User: The target is YjdG, an uncharacterized N-acetyltransferase from Bacillus subtilis: MVLLETNRLRLQTIDIPLLDAASKQDHQAIKELGYETNGEWPNSDFFEAIPYFREILVKNNGTKGFDSWIIVKKDNYEIVGGTGFLGDPDENGMIEIGFATNKSHRRKGYCVEAAQKLINWALSRETVSRITARCEHDNLGSQKTLEKLGFILNHKSAEYKHWIYVTK

The starting design is a 94-residue minibinder: MRELLEEIRRLGDLIHDVKERAERRGSMSDEDLEELRRYARLYRERMLEAKGAPPPVSVLIQLHQVYKSAKRVKEWVDEVEREFGVEVGVDLNF

Modelled complex:
């Protein structure tokens, strides 16, 4: 397990027990694992990806941190969303970050706070040179978050705006 | 396999480009339709190639994303067929 903290948040890699609870949408099991939840997590995009993240953890015999992370409040362990990476860095050291805040937890700065911490962690790895992100063309919330974090628009594909992090 | 998944994504973008061009013009020329059919056939071929091999761990998330995009690509072709009354004739169910 990899663990990061901000002033208000804990970020931690998601383990197999939590992935299995999430894959069953078993909120009681999530609470028995020590988290508070209002039922908004996992979101549908993460839910669909759980089998692939699970296979990564099994085949890698654990986490290197380049997979799924949960975002919780430090004071009560309430789940406010998720973040993480879409696989290991490639041969050029390129990695892609993703994030989502639960609908009821939006507009409290959680996403920027968590993502900034995770970006700094990733850039401290010797295998990471550049961080990218993507958002759907009409996702203004994600676009504003990426701009606030210091990403610049790199190019557009049919489905997405593609962003690259500018090292400060 | 990473190169195969990237080619699939590029073919999806090419299909979208034909759709956008035809919509901007308000018509689908015979050349547009033949181009769309060629890209759709190649897209199907590459998707079946990807489906036919066990993926390495390093591309699992990218493979997931490609399957999500394939649903969107099918929607684009279906929309073109409805809007312009044409038939592409390629099975894009994966």

Where does it sit on the target?

Reply: Every structure and binding effect here is predicted, with no binder made or tested. The binder's loop residue V57, with L60, I61 and H64 on helix 3, covers a largely hydrophobic patch around target Y52, F53, I56 and L86. Binder K68 pairs with target D45. The target's S157 to E159 loop meets D13 and H16 on binder helix 1, and S69, R72 and W76 on helix 3.

Each step is compared with the parent sequence, meaning the best design so far.

User: Is binding to the target enhanced by V57L?

Reply: No, predicted binding is greatly diminished. Leucine rests against target I56 and K59 just as valine does, and binder R2 even gains contacts with target D88 and D90. The contacts don't explain the loss, though the longer side chain may fit this loop position poorly.

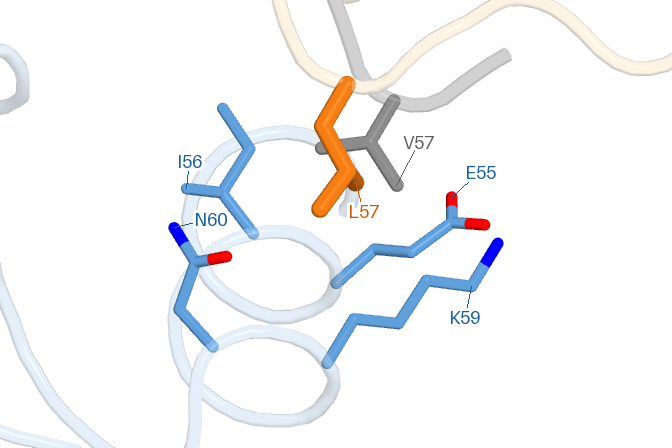
V57L is shown near target I56 and K59, with the old side chain gray, the new one orange and target residues blue. These views use one predicted model apiece and draw its polar contacts as dashes; the text follows the consensus of the predictions, so the two can differ.

User: Evaluate H64I: better binder, worse binder, or equivalent?

Reply: A far worse binder, by prediction. Histidine lies against target E48, A49 and Y52, whereas the isoleucine variant cannot be placed reliably. A flat, polar ring probably suits this partly acidic, partly aromatic surface better than a branched hydrocarbon.

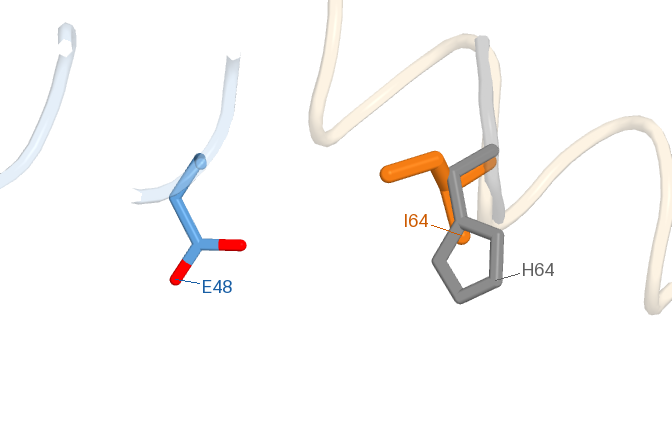
H64I is shown near target E48, with the old binder overlaid on the new pose.

User: Would R10E bind more weakly than the parent sequence, or more strongly?

Reply: More weakly, the prediction says. Neither residue at this helix 1 position holds a steady target contact, so there is no direct explanation. Replacing a positive charge with a negative one may be unfavorable near such an acidic site.

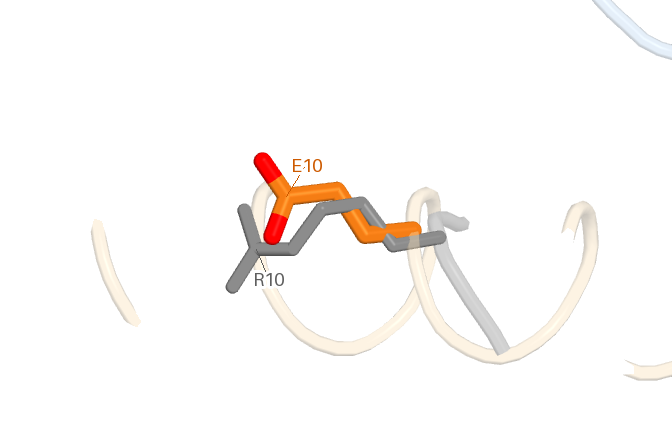
R10E is shown with no target residue close enough to draw.

User: Is I61Y predicted to improve on the parent sequence?

Reply: No, it is a setback. Isoleucine nestles among target Y52, F53, I56 and L86, while tyrosine keeps only L86. The large ring and its hydroxyl seem to fit this hydrophobic patch poorly, and new salt bridges from binder R2 to target D90 and E91 don't compensate.

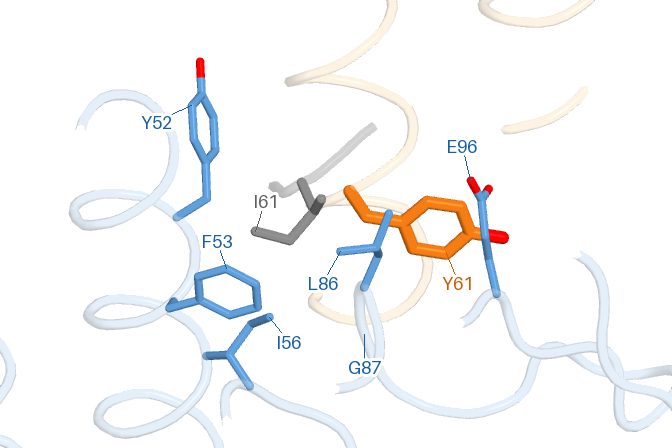
I61Y is shown with target Y52, F53, I56 and L86.

User: Is D13F likely to strengthen binding?

Reply: No, it is expected to weaken it sharply. Aspartate touches target S157 and hydrogen-bonds to the backbone of target A158. Phenylalanine's side chain cannot make that bond, which may be why the variant has no dependable placement.

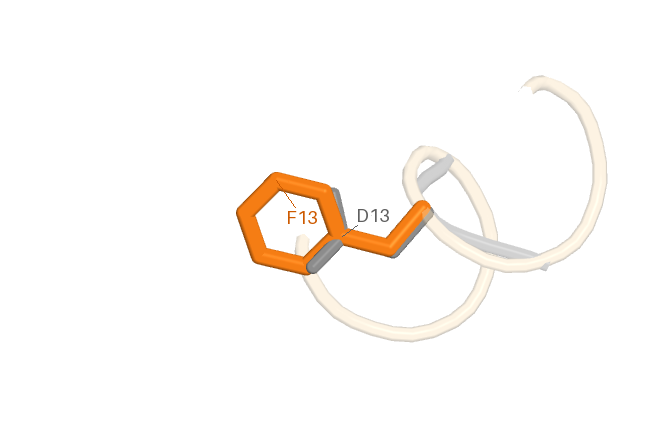
D13F is shown with the old binder overlaid on the new pose and no target residue in range.

User: Does Q65D+R72Y enhance binding?

Reply: No, computed binding is greatly diminished. In the parent's helix 3, Q65 grazes target L86, E96 and R134, and R72 lies against target E159. With both swaps, the binding position becomes uncertain. Adding an acid and removing a base near target glutamates could be costly, but neither swap can be blamed alone.

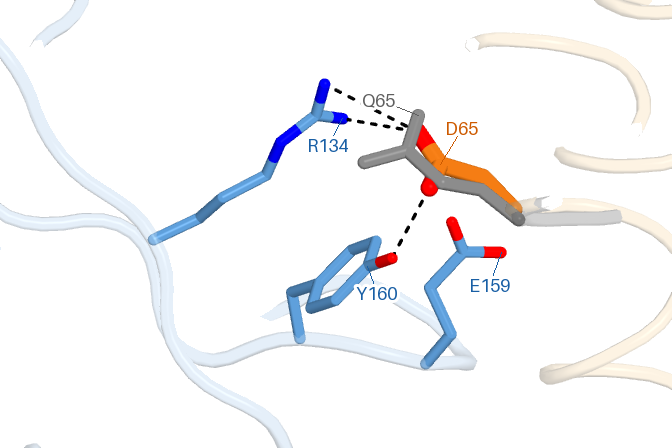
Q65D is shown near target R134, E159 and Y160, with the old binder overlaid on the new pose.

User: Is E6R a better binder, a worse one, or equivalent?

Reply: A better binder, as modelled, and it becomes the parent sequence. Neither side chain on helix 1 steadily touches the target. The only new encounter puts binder R9 near the like-charged target R134, which cannot explain a gain. Longer-range attraction to the acidic site is plausible and would agree with R10E.

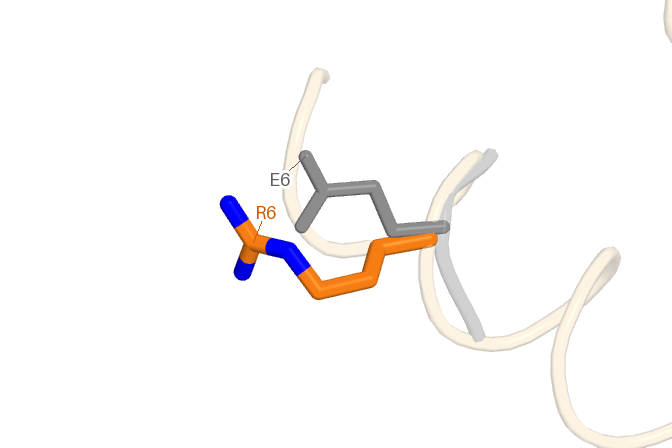
E6R is shown with no target residue close enough to draw.

User: Would D13I bind more weakly or more strongly?

Reply: Far more weakly, by prediction. Isoleucine cannot replace aspartate's hydrogen bond to the backbone of target A158, and no trustworthy arrangement emerges. As with phenylalanine, a nonpolar side chain appears unsuited to this backbone partner.

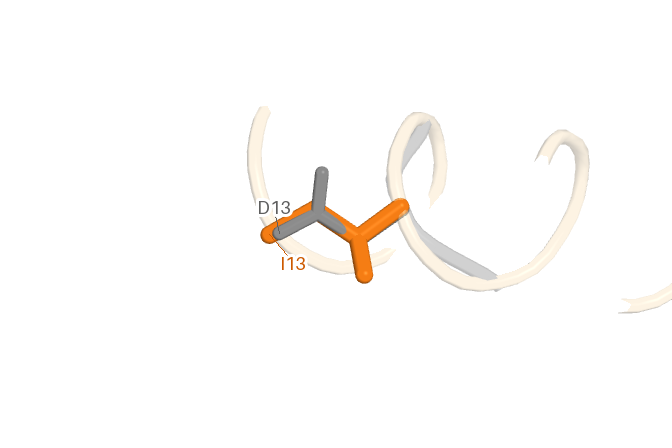
D13I is shown with the old binder overlaid on the new pose and no target residue in range.

User: Is I61Y+W76Y predicted to be an improvement?

Reply: No, it is a large setback. In the parent, I61 fills the hydrophobic patch and W76 leans on target A158 and E159, but the variant's placement is unreliable. I61Y already hurts alone, and shrinking the tryptophan may loosen a second hold along helix 3, though W76Y is not isolated here.

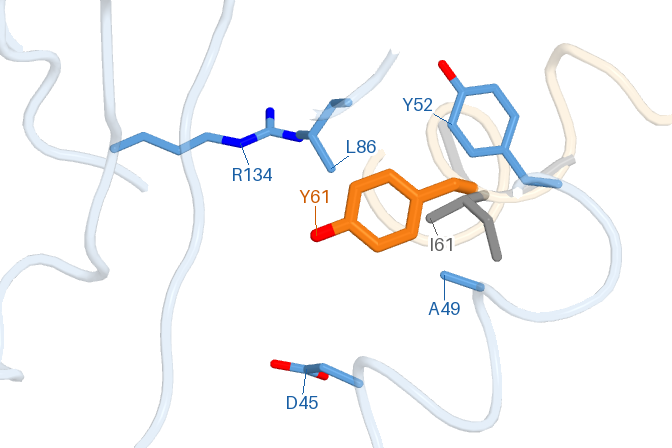
I61Y is shown near target Y52, L86 and R134, with the old binder overlaid on the new pose.

User: Is Q65M likely to strengthen binding?

Reply: Yes, stronger binding is predicted, and the swap joins E6R in the parent sequence. Glutamine only brushes target R134, whereas methionine settles against it. A flexible, nonpolar side chain on helix 3 may suit the hydrocarbon portion of that arginine.

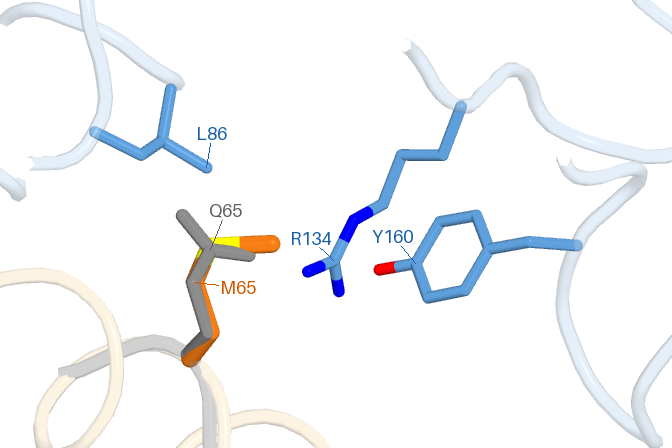
Q65M is shown with target L86, R134 and Y160.

User: Is binding enhanced by R72K?

Reply: No, modelled binding is essentially unaltered, so the parent stays. Lysine lies against target E159 as arginine does, suggesting that either long, positive side chain serves. Binder M65 loses its contact with target R134 at no evident cost.

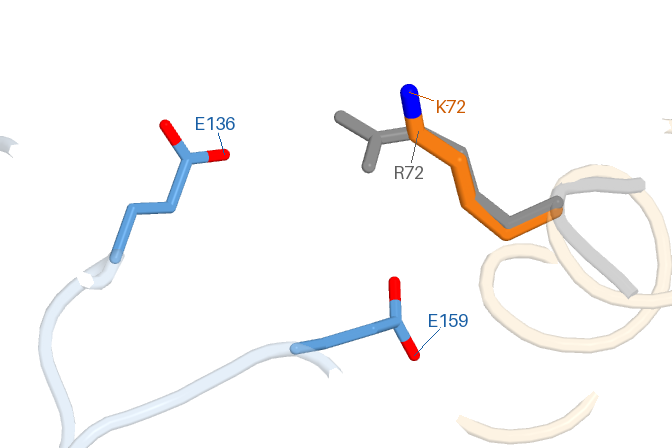
R72K is shown with target E136 and E159.

User: Evaluate R2S: better, worse, or equivalent?

Reply: Equivalent in predicted binding, and not kept. Near the start of helix 1, serine gives up arginine's contact with target D90, and binder M65 again leaves target R134. Meanwhile, binder Q62 hydrogen-bonds to target E96, and binder R72 engages target E136 and Y160. These changes may offset one another.

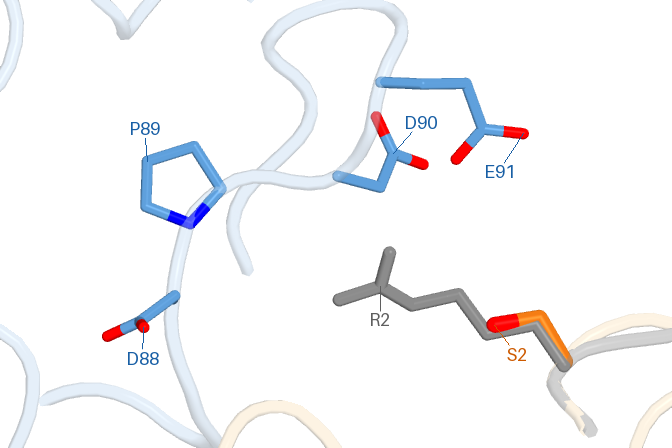
R2S is shown beside target D88, P89, D90 and E91.

User: Would R25E+R72K bind more weakly than the parent sequence, or more strongly?

Reply: Probably neither; the predictions are roughly equal, and the parent stands. Position 25 on helix 1 has no steady target partner with either charge, and K72 still meets target E159. Binder R2 gains a salt bridge to target E91, while M65 loses target R134. Unlike R10E, this charge reversal seems tolerated, so location probably matters as well as net charge.

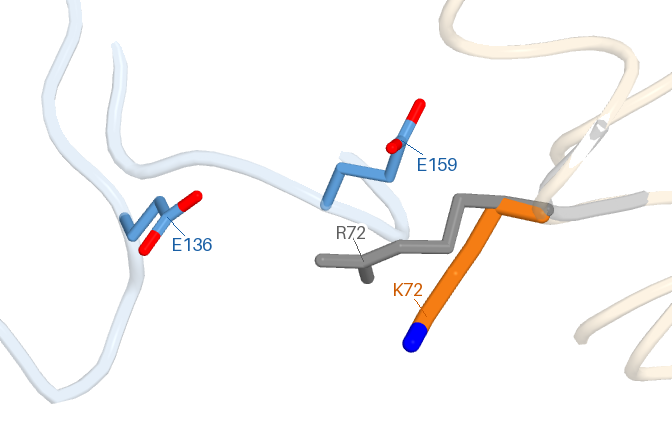
R72K is shown near target E136 and E159.

User: Is M28I predicted to improve on the parent?

Reply: No, it is roughly equal and is left out. This binder loop position makes no lasting target contact with either side chain. Elsewhere, binder R72 gains a salt bridge to target E136, and binder M65 slips off target R134.

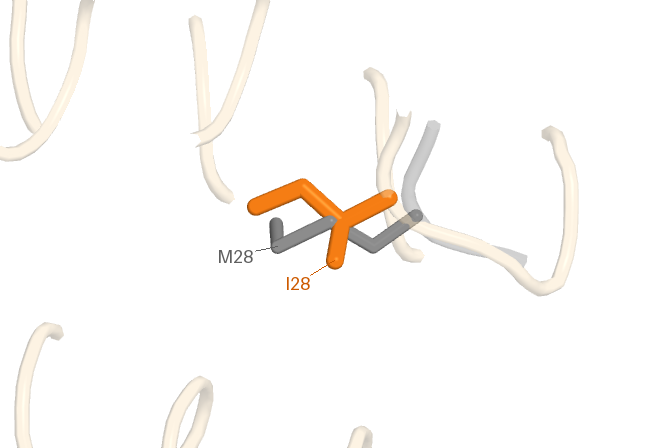
M28I is shown with no target residue close enough to draw.

User: Is Q62I likely to strengthen binding?

Reply: No, it is expected to be neutral, so Q62 stays on helix 3. Glutamine hydrogen-bonds to the backbone of target L86, while isoleucine only skims that residue. Binder M65 also loses target R134. Neither contact appears essential.

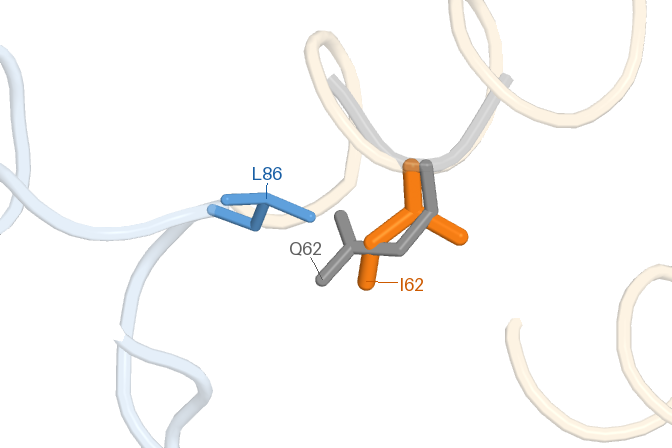
Q62I is shown beside target L86.

User: Does P55A+V57P enhance binding?

Reply: Yes, predicted binding is enhanced, and both swaps enter the parent sequence. In the binder loop, P55 has no steady target contact, but the backbone of A55 hydrogen-bonds to target K59. P57 keeps valine's contacts with target I56 and K59 and adds N60. Proline restricts backbone shape, so moving it may fit the loop more closely to the target helix. The credit belongs to the pair.

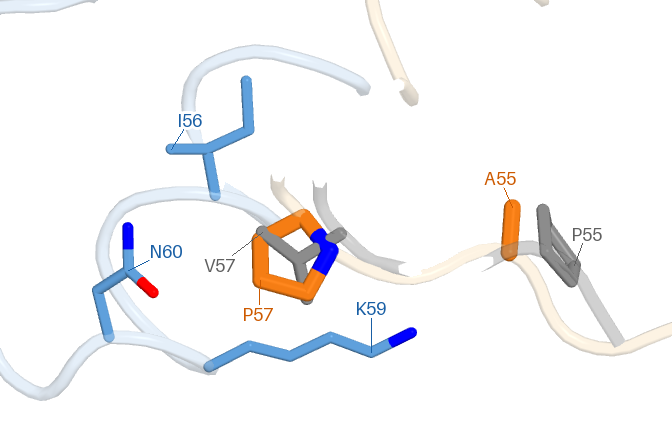
P55A+V57P is shown with target I56, K59 and N60.

User: Is D13Q a better binder, a worse one, or equivalent?

Reply: A worse binder, as computed, so D13 stays. Glutamine keeps the contact with target S157 and the hydrogen bond to the backbone of target A158, and also rests against A158. Binder R6 gains a salt bridge to target D90, while binder Q62 loses its bond to target L86. These contacts don't clearly explain the decline, but aspartate's shorter reach or its charge may suit the loop better.

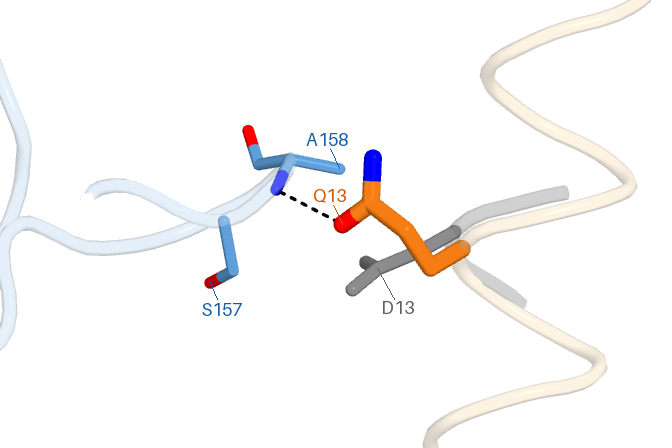
D13Q is shown with target S157 and A158.

User: Which design is best overall?

Reply: The one carrying E6R+P55A+V57P+Q65M, which has a confidently modelled interface and is predicted to bind far better than the start: MRELLREIRRLGDLIHDVKERAERRGSMSDEDLEELRRYARLYRERMLEAKGAPAPPSVLIQLHMVYKSAKRVKEWVDEVEREFGVEVGVDLNF

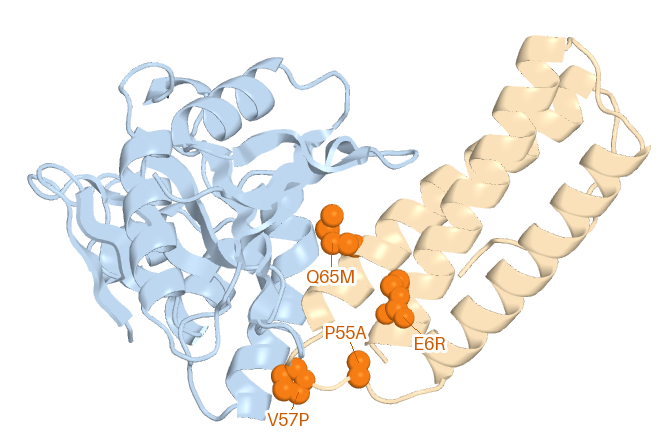
The whole complex is shown with the target pale blue, the binder pale orange and the side chains of E6R+P55A+V57P+Q65M as orange spheres.

User: What does this target want from a binder?

Reply: The predictions favor holding two regions. At the patch around target Y52 and I56, they favor aliphatic binder residues L60 and I61, the polar ring of H64, and a positive K68 to pair with target D45 and E48. Binder A55 and P57 together extend that hold along target K59 and N60.

At the target's S157 to E159 loop, they favor a short hydrogen-bonding aspartate at binder position 13, accompanied by H16, S69 and W76, with arginine or lysine at 72.

They also favor arginine over glutamate at binder positions 6 and 10, perhaps through longer-range attraction, and methionine at 65. That methionine's contact with target R134 comes and goes and is not steady in the best design, so the reason for its benefit is uncertain.

They disfavor leucine at binder position 57, tyrosine at 61, isoleucine at 64, the Q65D+R72Y pair, and replacing D13, especially with a nonpolar side chain.